# A nanobody against UPF0122 protein FZ040_00815, one replacement at a time

Let us begin with the surface our binder covers. It is a mostly helical patch on UPF0122 protein FZ040_00815, from Selenomonadaceae, where leucines, tyrosines and an alanine lie among charged side chains. The binder is a nanobody, and it meets this patch with its three CDR loops and part of its framework.

Here is the target: MMEQLLYLSALFDLYGALLTEKQQECLRMHLFEDFSLSEIGEELGISRQAVYDNIHRSEKAMEAYEEKLGLVRRYQAERQELAEIYESIEGLKTSENASEVEAVLNRLNPILGRSQEVSI

And here is the starting nanobody: EVQLVESGGRLVRTGGSLRLSCAASGRTFFIFFMGWFRQAPGKEREVVAAINSDSGSTWHADFVKGRFTISRDNAKNTVYLQMNSLKPEDTAVYYCAAVVSIPLYLFQYYWGQGTQVTVSS

Folding the sequences together gives this model.
């Protein structure tokens, strides 16, 4: 969680529905639709400062949820576990099972963010 | 492909108690959390309480001030909302929701159809 925007996106993926409809709309435009704060303000009919305040309050609310519920932390732990499972499965590969092992690893790659880096 | 069924909503007097239930069925293994939301006439839906399906850690909205308690029975994939010291302001349709992690690490919200709670003075 080195970048604030990536962290905010993870919070929204897990906690977004706990926010009001207006908060969700502002965050969706900000995080996923590449809108500037001014553009969001124009779209929603509110000032740029009101957009900033909405996003800031939404971030604080989601951080408070994470403090109690720990869902981002659980998500990260599960990704780490899947990465370790991937390495264990890769270590089982032999000339006799390579096709089957590669099929399983190829299904895991998208989940771990490793898909599409393989040739072609 | 998670289905949520709420039950237990009814008319109760001010000061009374009520327990809501929400049973999850289908592919429930990857439920990350479940929660209770409510929507009163003319108001936005608001979160009431939530519970981490793995750790059992809970969160409650300030407006319930220790009057409501979320709990779970993982053997049945059922969550409860114990509602005590009910007030007319608690009158709303109560919804159960679940966040599910599905294959490829996508997250999806599933919602129940709601159960009506009415608190008379």
């Amino acid at each position: 969680m080195m970048e604030q925007l990536l962290y905010l996106s993870a919070l929204f993926d897990l906690y977004g529905a706990l926010l009001t409809e207006k908060q969700q709309e502002c965050l969706r435009m900000h995080l996923f639709e590449d809108f500037s704060l001014s553009e969001i303000g124009e779209e929603l009919g509110i000032s740029r400062q009101a957009v900033y305040d909405n996003i800031h309050r939404s971030e604080k609310a989601m951080e408070a949820y994470e403090e109690k519920l720990g869902l981002v932390r659980r998500y990260q732990a599960e990704r780490q576990e899947l990465a370790e499972i991937y390495e264990s499965i890769e270590g089982l590969k032999t000339s006799e099972n390579a096709s089957e092992v590669e099929a399983v690893l190829n299904r895991l790659n998208p989940i771990l963010g490793r898909s599409q880096e393989v040739s072609i | 492909e998670v289905q949520l069924v709420e039950s237990g909503g009814r008319l109760v007097r001010t000061g009374g108690s009520l327990r809501l239930s929400c049973a999850a069925s289908g592919r429930t293994f990857f439920i990350f959390f479940m929660g209770w939301f409510r929507q009163a006439p003319g108001k936005e839906r608001e979160v009431v309480a939530a519970i981490n399906s793995d750790s059992g850690s809970t969160w409650h909205a300030d407006f319930v001030k220790g009057r409501f308690t979320i709990s779970r029975d993982n053997a049945k994939n059922t969550v409860y909302l114990q509602m005590n010291s009910l007030k007319p302001e608690d009158t709303a349709v109560y919804y159960c929701a679940a966040v599910v992690s599905i294959p490829l690490y996508l997250f999806q919200y599933y919602w129940g159809q709601g159960t009506q709670v009415t608190v008379s003075s």

Residues are numbered sequentially along each chain, without an antibody numbering scheme. Every structure and every effect on binding that I describe is predicted by computation, not measured.

At the start, the binder's framework rests on the target's A17 and L18. CDR1 reaches target L18, L71, R74 and Y75, and CDR2 covers several target residues from Y65 to R74. CDR3 stretches from target L14 and A17 across Y75 to I111. Each trial makes one replacement in the running best and is judged against it.

## 1. Q108->R

We start in CDR3 with Q108->R, and predicted affinity stays about level. Neither the glutamine nor the arginine holds a lasting contact with the target, so the new positive charge has no evident partner. There are shifts elsewhere: binder Y109 gains packing on target L18, binder Y105 loses target L82, and binder E44 comes near the similarly charged target E21. We keep the starting design.

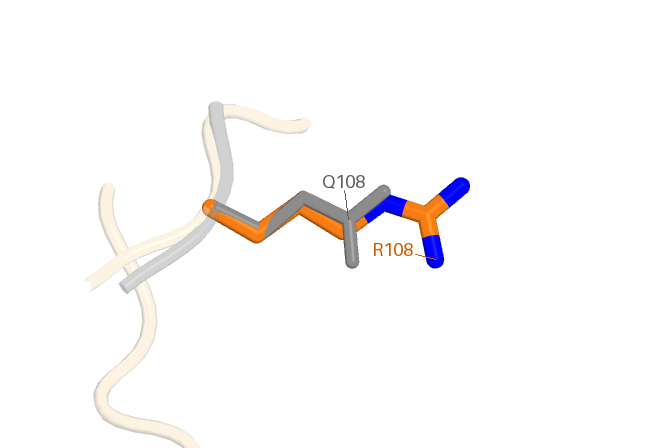
Q108->R, with the old side chain in gray and the new in orange; target residues, blue in these close-ups, are here too distant to draw. Throughout, dashed lines are the polar contacts of just the one model drawn; the text goes by what most predictions agree on, which may be fewer bonds.

## 2. Y105->L

Y105->L, also in CDR3, is predicted to bind about as well as the running best. The tyrosine lies against the target's Y75, E78, L82 and I111, whereas the smaller leucine settles on none of them. Notice that an extensive-looking contact disappears at no clear cost, which suggests that it contributes little. The tyrosine stays.

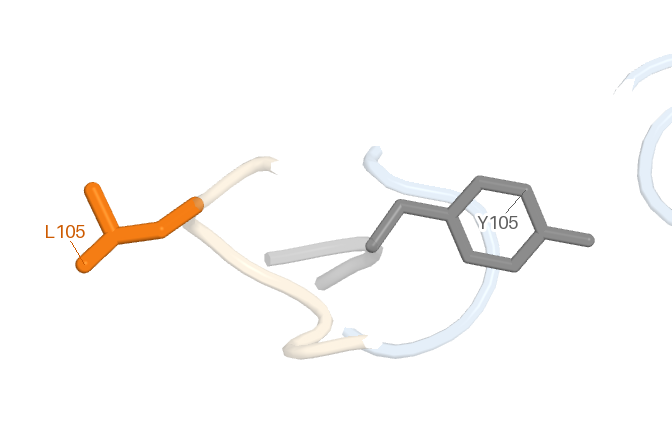
Y105->L, with the old binder laid onto the new pose and no target residue near enough to draw.

## 3. Y109->S

With Y109->S, toward the end of CDR3, predicted affinity rises. The tyrosine rests on target A17 and hydrogen-bonds to the backbone of target L14 and A17, while the serine only grazes A17. Elsewhere, binder F32 gains packing on target L14 and binder N52 gains a hydrogen bond to target R74, though binder Y105 loses target L82.

Why would giving up hydrogen bonds help? One reading is that removing the bulky ring lets the other loops settle more favorably. We carry S109 forward.

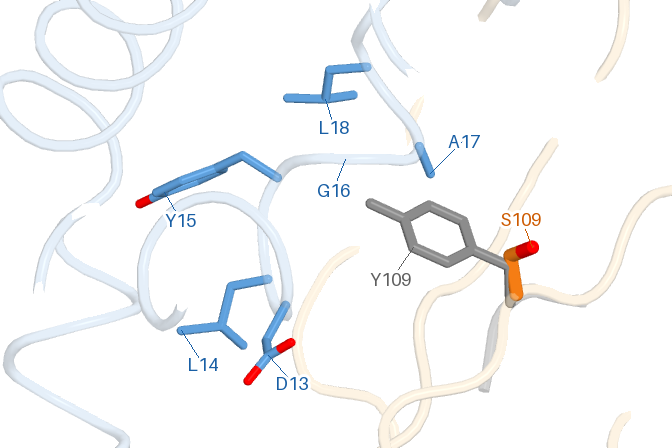
Y109->S beside the target stretch from D13 to L18.

## 4. A50->Y

Now to CDR2, where A50->Y is predicted to bind far worse. The alanine's methyl group sits against target L69. With tyrosine there, the binder cannot be placed reliably on the target, so I have no new contacts to describe. The likely explanation is crowding, since a spot that suits a methyl group may have no room for an aromatic ring. We keep the alanine.

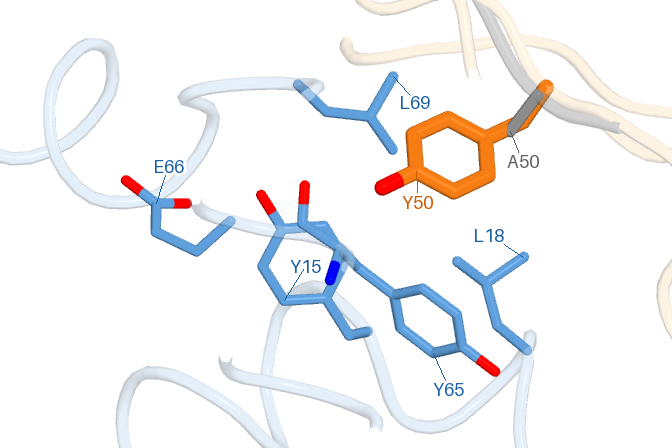
A50->Y, with the variant laid onto the earlier design's pose, among target Y15, L18, Y65, E66 and L69.

## 5. F107->W

Back in CDR3, the predicted effect of F107->W is negative. The phenylalanine touches target D13, L14 and Y75, linking two parts of the target that are distant in sequence. The tryptophan keeps D13 but trades the other two for target F12, G16 and A17. In CDR2, binder N52 also loses its packing on target L71, and binder S53 its hydrogen bond to target R74. The larger ring seems to fit poorly where the smaller one sits, and we leave it behind.

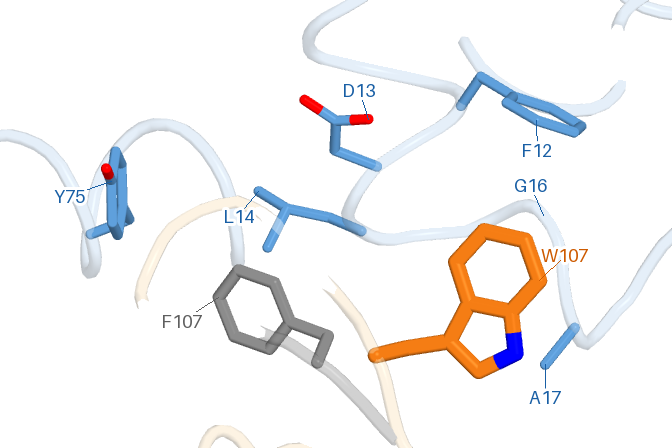
F107->W with target F12, D13, L14, G16, A17 and Y75.

## 6. F107->L

At the same position, F107->L scores below the running best. Leucine is still hydrophobic and still meets target D13 and L14, but it does not reach target Y75. Put this beside the tryptophan: one side chain is larger, one smaller, and both lose Y75. I infer that phenylalanine has the size and shape to touch L14 and Y75 together. Binder F107 remains.

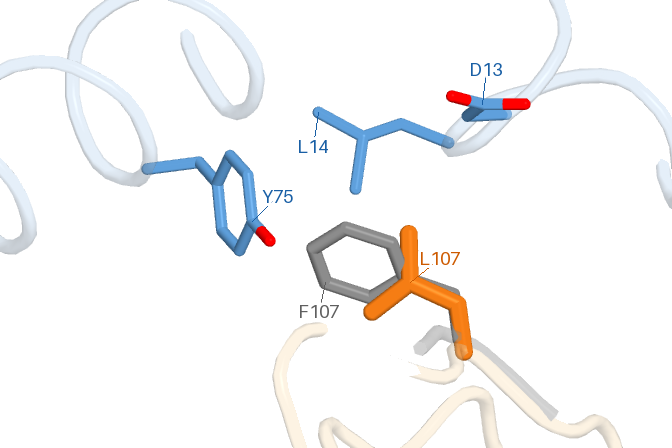
F107->L with target D13, L14 and Y75.

## 7. L106->I

One position earlier, L106->I leaves predicted affinity essentially unchanged. The replacement moves a branch in the side chain while preserving its size and greasy character. Neither version has a steady hold on the target, so there is presumably little for that difference to act on. The leucine stays.

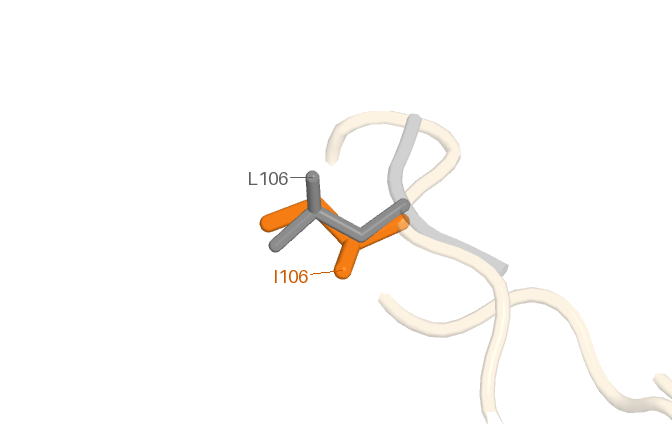
L106->I, with no target residue close enough to appear.

## 8. Y105->G

Y105->G removes a CDR3 side chain altogether, and the predicted effect is neutral. In the present running best, the tyrosine lies on target P110, I111 and G113, a different seat from its starting one. Glycine merely brushes target Y75, R79, P110 and I111.

Meanwhile, binder L104 gains a hydrogen bond from its backbone to that of target P110, and binder S53 loses its bond to target R74. These changes may offset one another, but together with the leucine result they suggest that the ring is dispensable. The running best is unchanged.

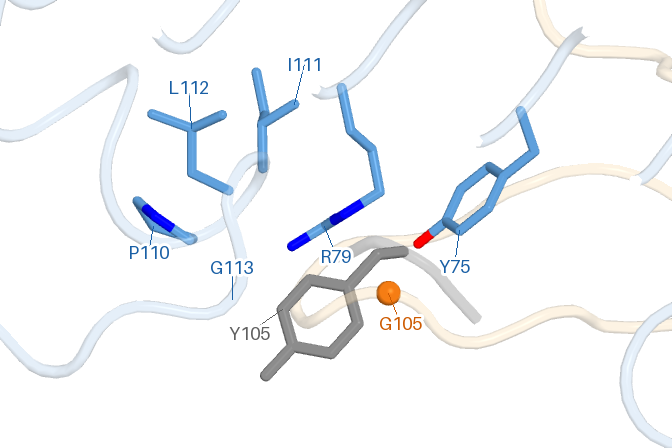
Y105->G with target Y75, R79 and the stretch from P110 to G113.

## 9. F33->L

We move to CDR1, where F33->L is predicted to bind better. Both side chains nestle against target L18 and L71, so the differences in contacts lie elsewhere. Binder A50 gains packing on target L18, and binder D54 forms a salt bridge with target R74. In exchange, that arginine loses its contacts with binder F32 and its hydrogen bond with binder S53.

Plausibly, the smaller side chain satisfies the two target leucines while letting CDR2 sit more snugly. L33 joins S109 in the running best.

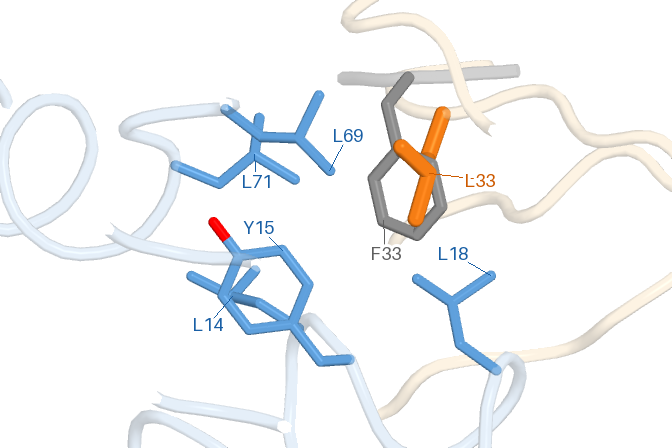
F33->L among target L14, Y15, L18, L69 and L71.

## 10. F32->Y

Next door in CDR1, F32->Y scores about level with the running best. Both rings lie against target L14 and L71, and the added hydroxyl makes a hydrogen bond to the backbone of L14. Remember that polar groups must give up water to bond with each other, so the new bond may only repay that cost. We retain the phenylalanine.

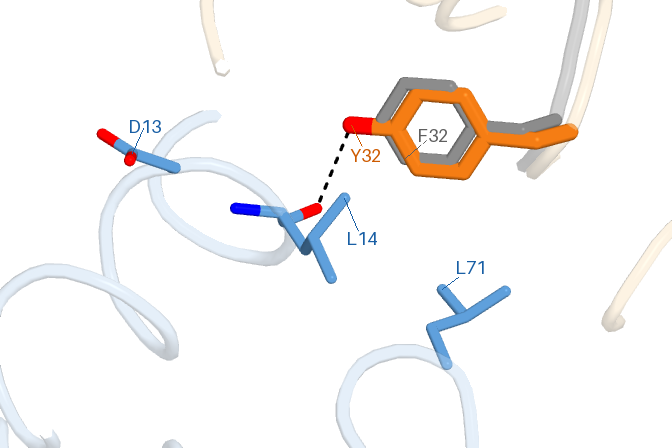
F32->Y with target D13, L14 and L71.

## 11. Y105->E

Y105->E puts a negative charge in CDR3, and predicted affinity hardly moves. By now the tyrosine only skims target D13 and Y75, whereas the glutamate lies against target R79 and forms a salt bridge with it.

But look at the rest of the interface. Binder D54 loses its salt bridge to target R74, which returns to binder F32 and S53, and binder A50 loses target L18. One salt bridge is in effect traded for another, which may explain the tie. We do not carry the glutamate forward.

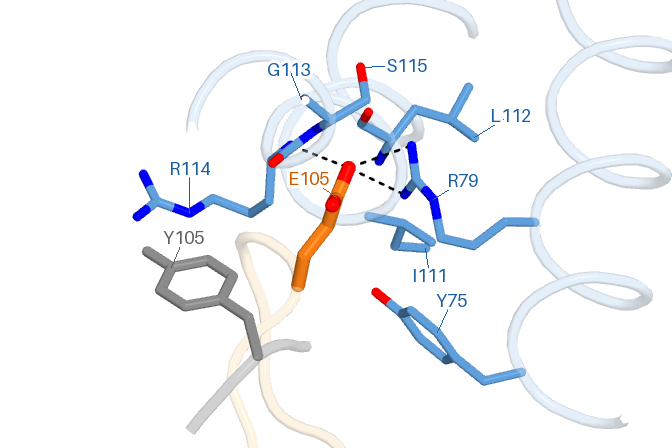
Y105->E with target Y75, R79 and the stretch from I111 to S115.

## 12. S101->L

For S101->L, earlier in CDR3, the predicted effect is negligible. The serine has no consistent target partner, while the leucine reaches the ring of target Y75, a reasonable hydrophobic pairing. Binder E44 also gains a hydrogen bond to the backbone of target E21. However, target R74 again leaves its salt bridge with binder D54 for binder F32 and S53, and binder A50 again loses target L18. Gains and losses appear to cancel, and the serine stays.

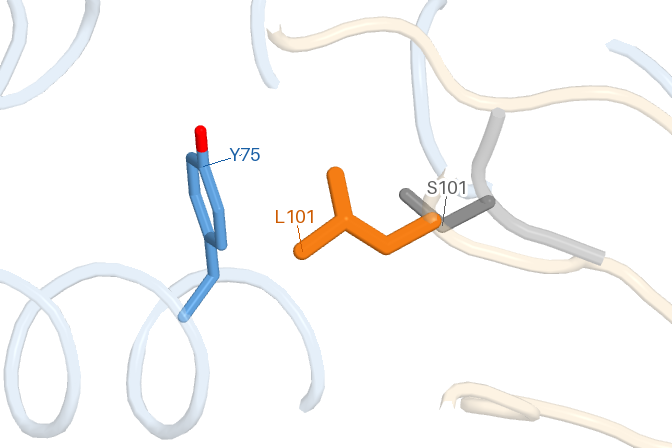
S101->L beside target Y75.

## 13. P103->T

With P103->T in the middle of CDR3, the design is predicted to bind better. The proline makes no lasting contact, but the threonine settles against target I111. Its neighbors gain as well: binder S101 now meets target Y75, and binder L104 meets target Y75 and E78.

Proline restricts the backbone, so replacing it may let the loop mold itself to the target, while threonine's methyl group suits an isoleucine partner. This trial cannot separate those two effects. We carry T103 forward.

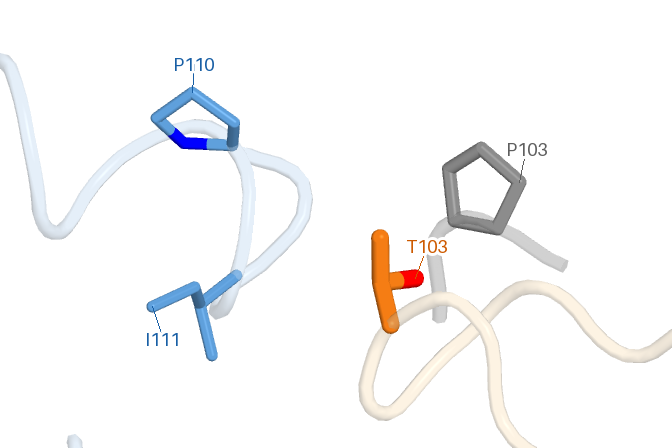
P103->T with target P110 and I111.

## 14. Q108->R

Q108->R comes up again, now in a different running best, and predicted affinity falls. As before, neither side chain engages the target steadily. Elsewhere, binder D54 loses its salt bridge to target R74, binder A50 loses target L18, and binder S101 loses target Y75. Binder F32 regains target R74, and binder L33 picks up target L69.

The contacts do not really explain why a replacement that is neutral in the starting design costs something here; an indirect effect on the loop is possible. We keep the glutamine.

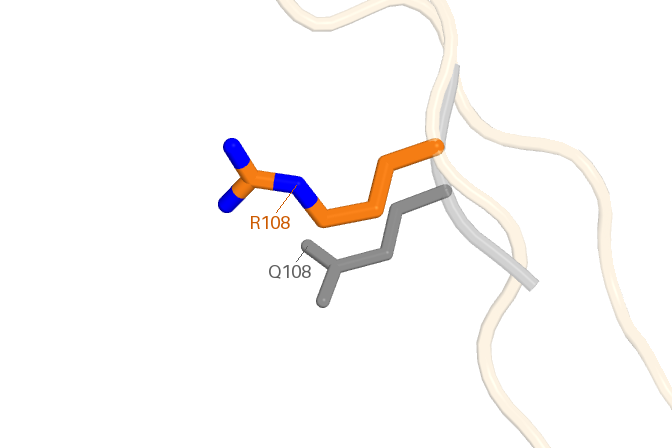
Q108->R, with no target residue within drawing distance.

## 15. L106->I

L106->I also returns, and it is predicted to bind much like the running best. Even with threonine now in the loop, neither leucine nor isoleucine finds a regular partner on the target. The leucine remains.

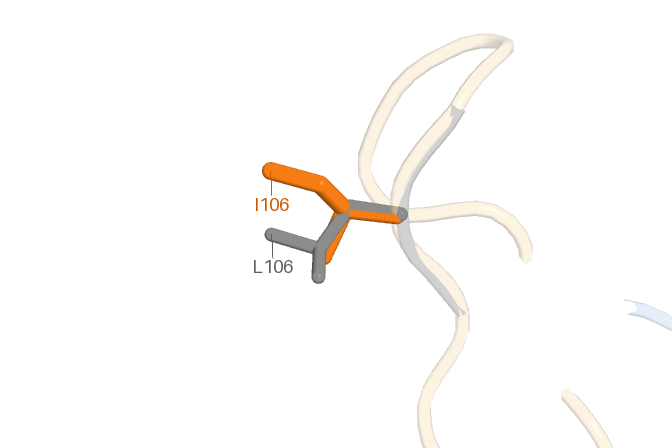
L106->I, with no target residue near enough to show.

## The final design and what the target wants

The overall best design carries F33->L, P103->T and Y109->S. It is predicted to bind far better than the starting nanobody, and its interface is modelled with confidence.

Here is its sequence: EVQLVESGGRLVRTGGSLRLSCAASGRTFFIFLMGWFRQAPGKEREVVAAINSDSGSTWHADFVKGRFTISRDNAKNTVYLQMNSLKPEDTAVYYCAAVVSITLYLFQSYWGQGTQVTVSS

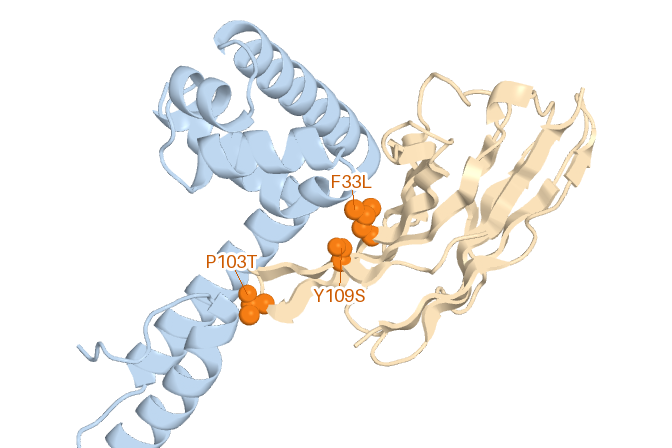
The whole final complex, with the target in pale blue, the binder in pale orange and the side chains that differ from the start as orange spheres.

So what should you take away? The predictions favor well-fitted hydrophobic cover for the target's L14, L18, L71 and Y75. On the binder, that means an aromatic ring at 32, leucine over phenylalanine at 33, a small side chain at 50 and phenylalanine at 107. Binder F37 and V47 also cover target L18, and binder W59 lies on target Y65, K68 and L69, although no trial tests those three positions.

In CDR3, the predictions favor serine over tyrosine at 109 and threonine over proline at 103. Binder L104 then lies along target Y75, E78, R79 and L82, with backbone hydrogen bonds to target R79 and I111. Further polar contacts complete the model: salt bridges join binder D54 to target R74 and binder R45 to target E21, and binder N52 bonds to the backbone of target L69. These roles, including that of L104, also rest on the modelled structure alone.

The replacements tried at binder positions 101, 105 and 106 make little predicted difference, even when they add a contact. What the predictions advise against is a bulky ring at 50, tryptophan or leucine at 107 and, in the final setting, arginine at 108. Above all, they favor side chains sized to fit the target's hydrophobic patch, even where that means choosing a smaller one.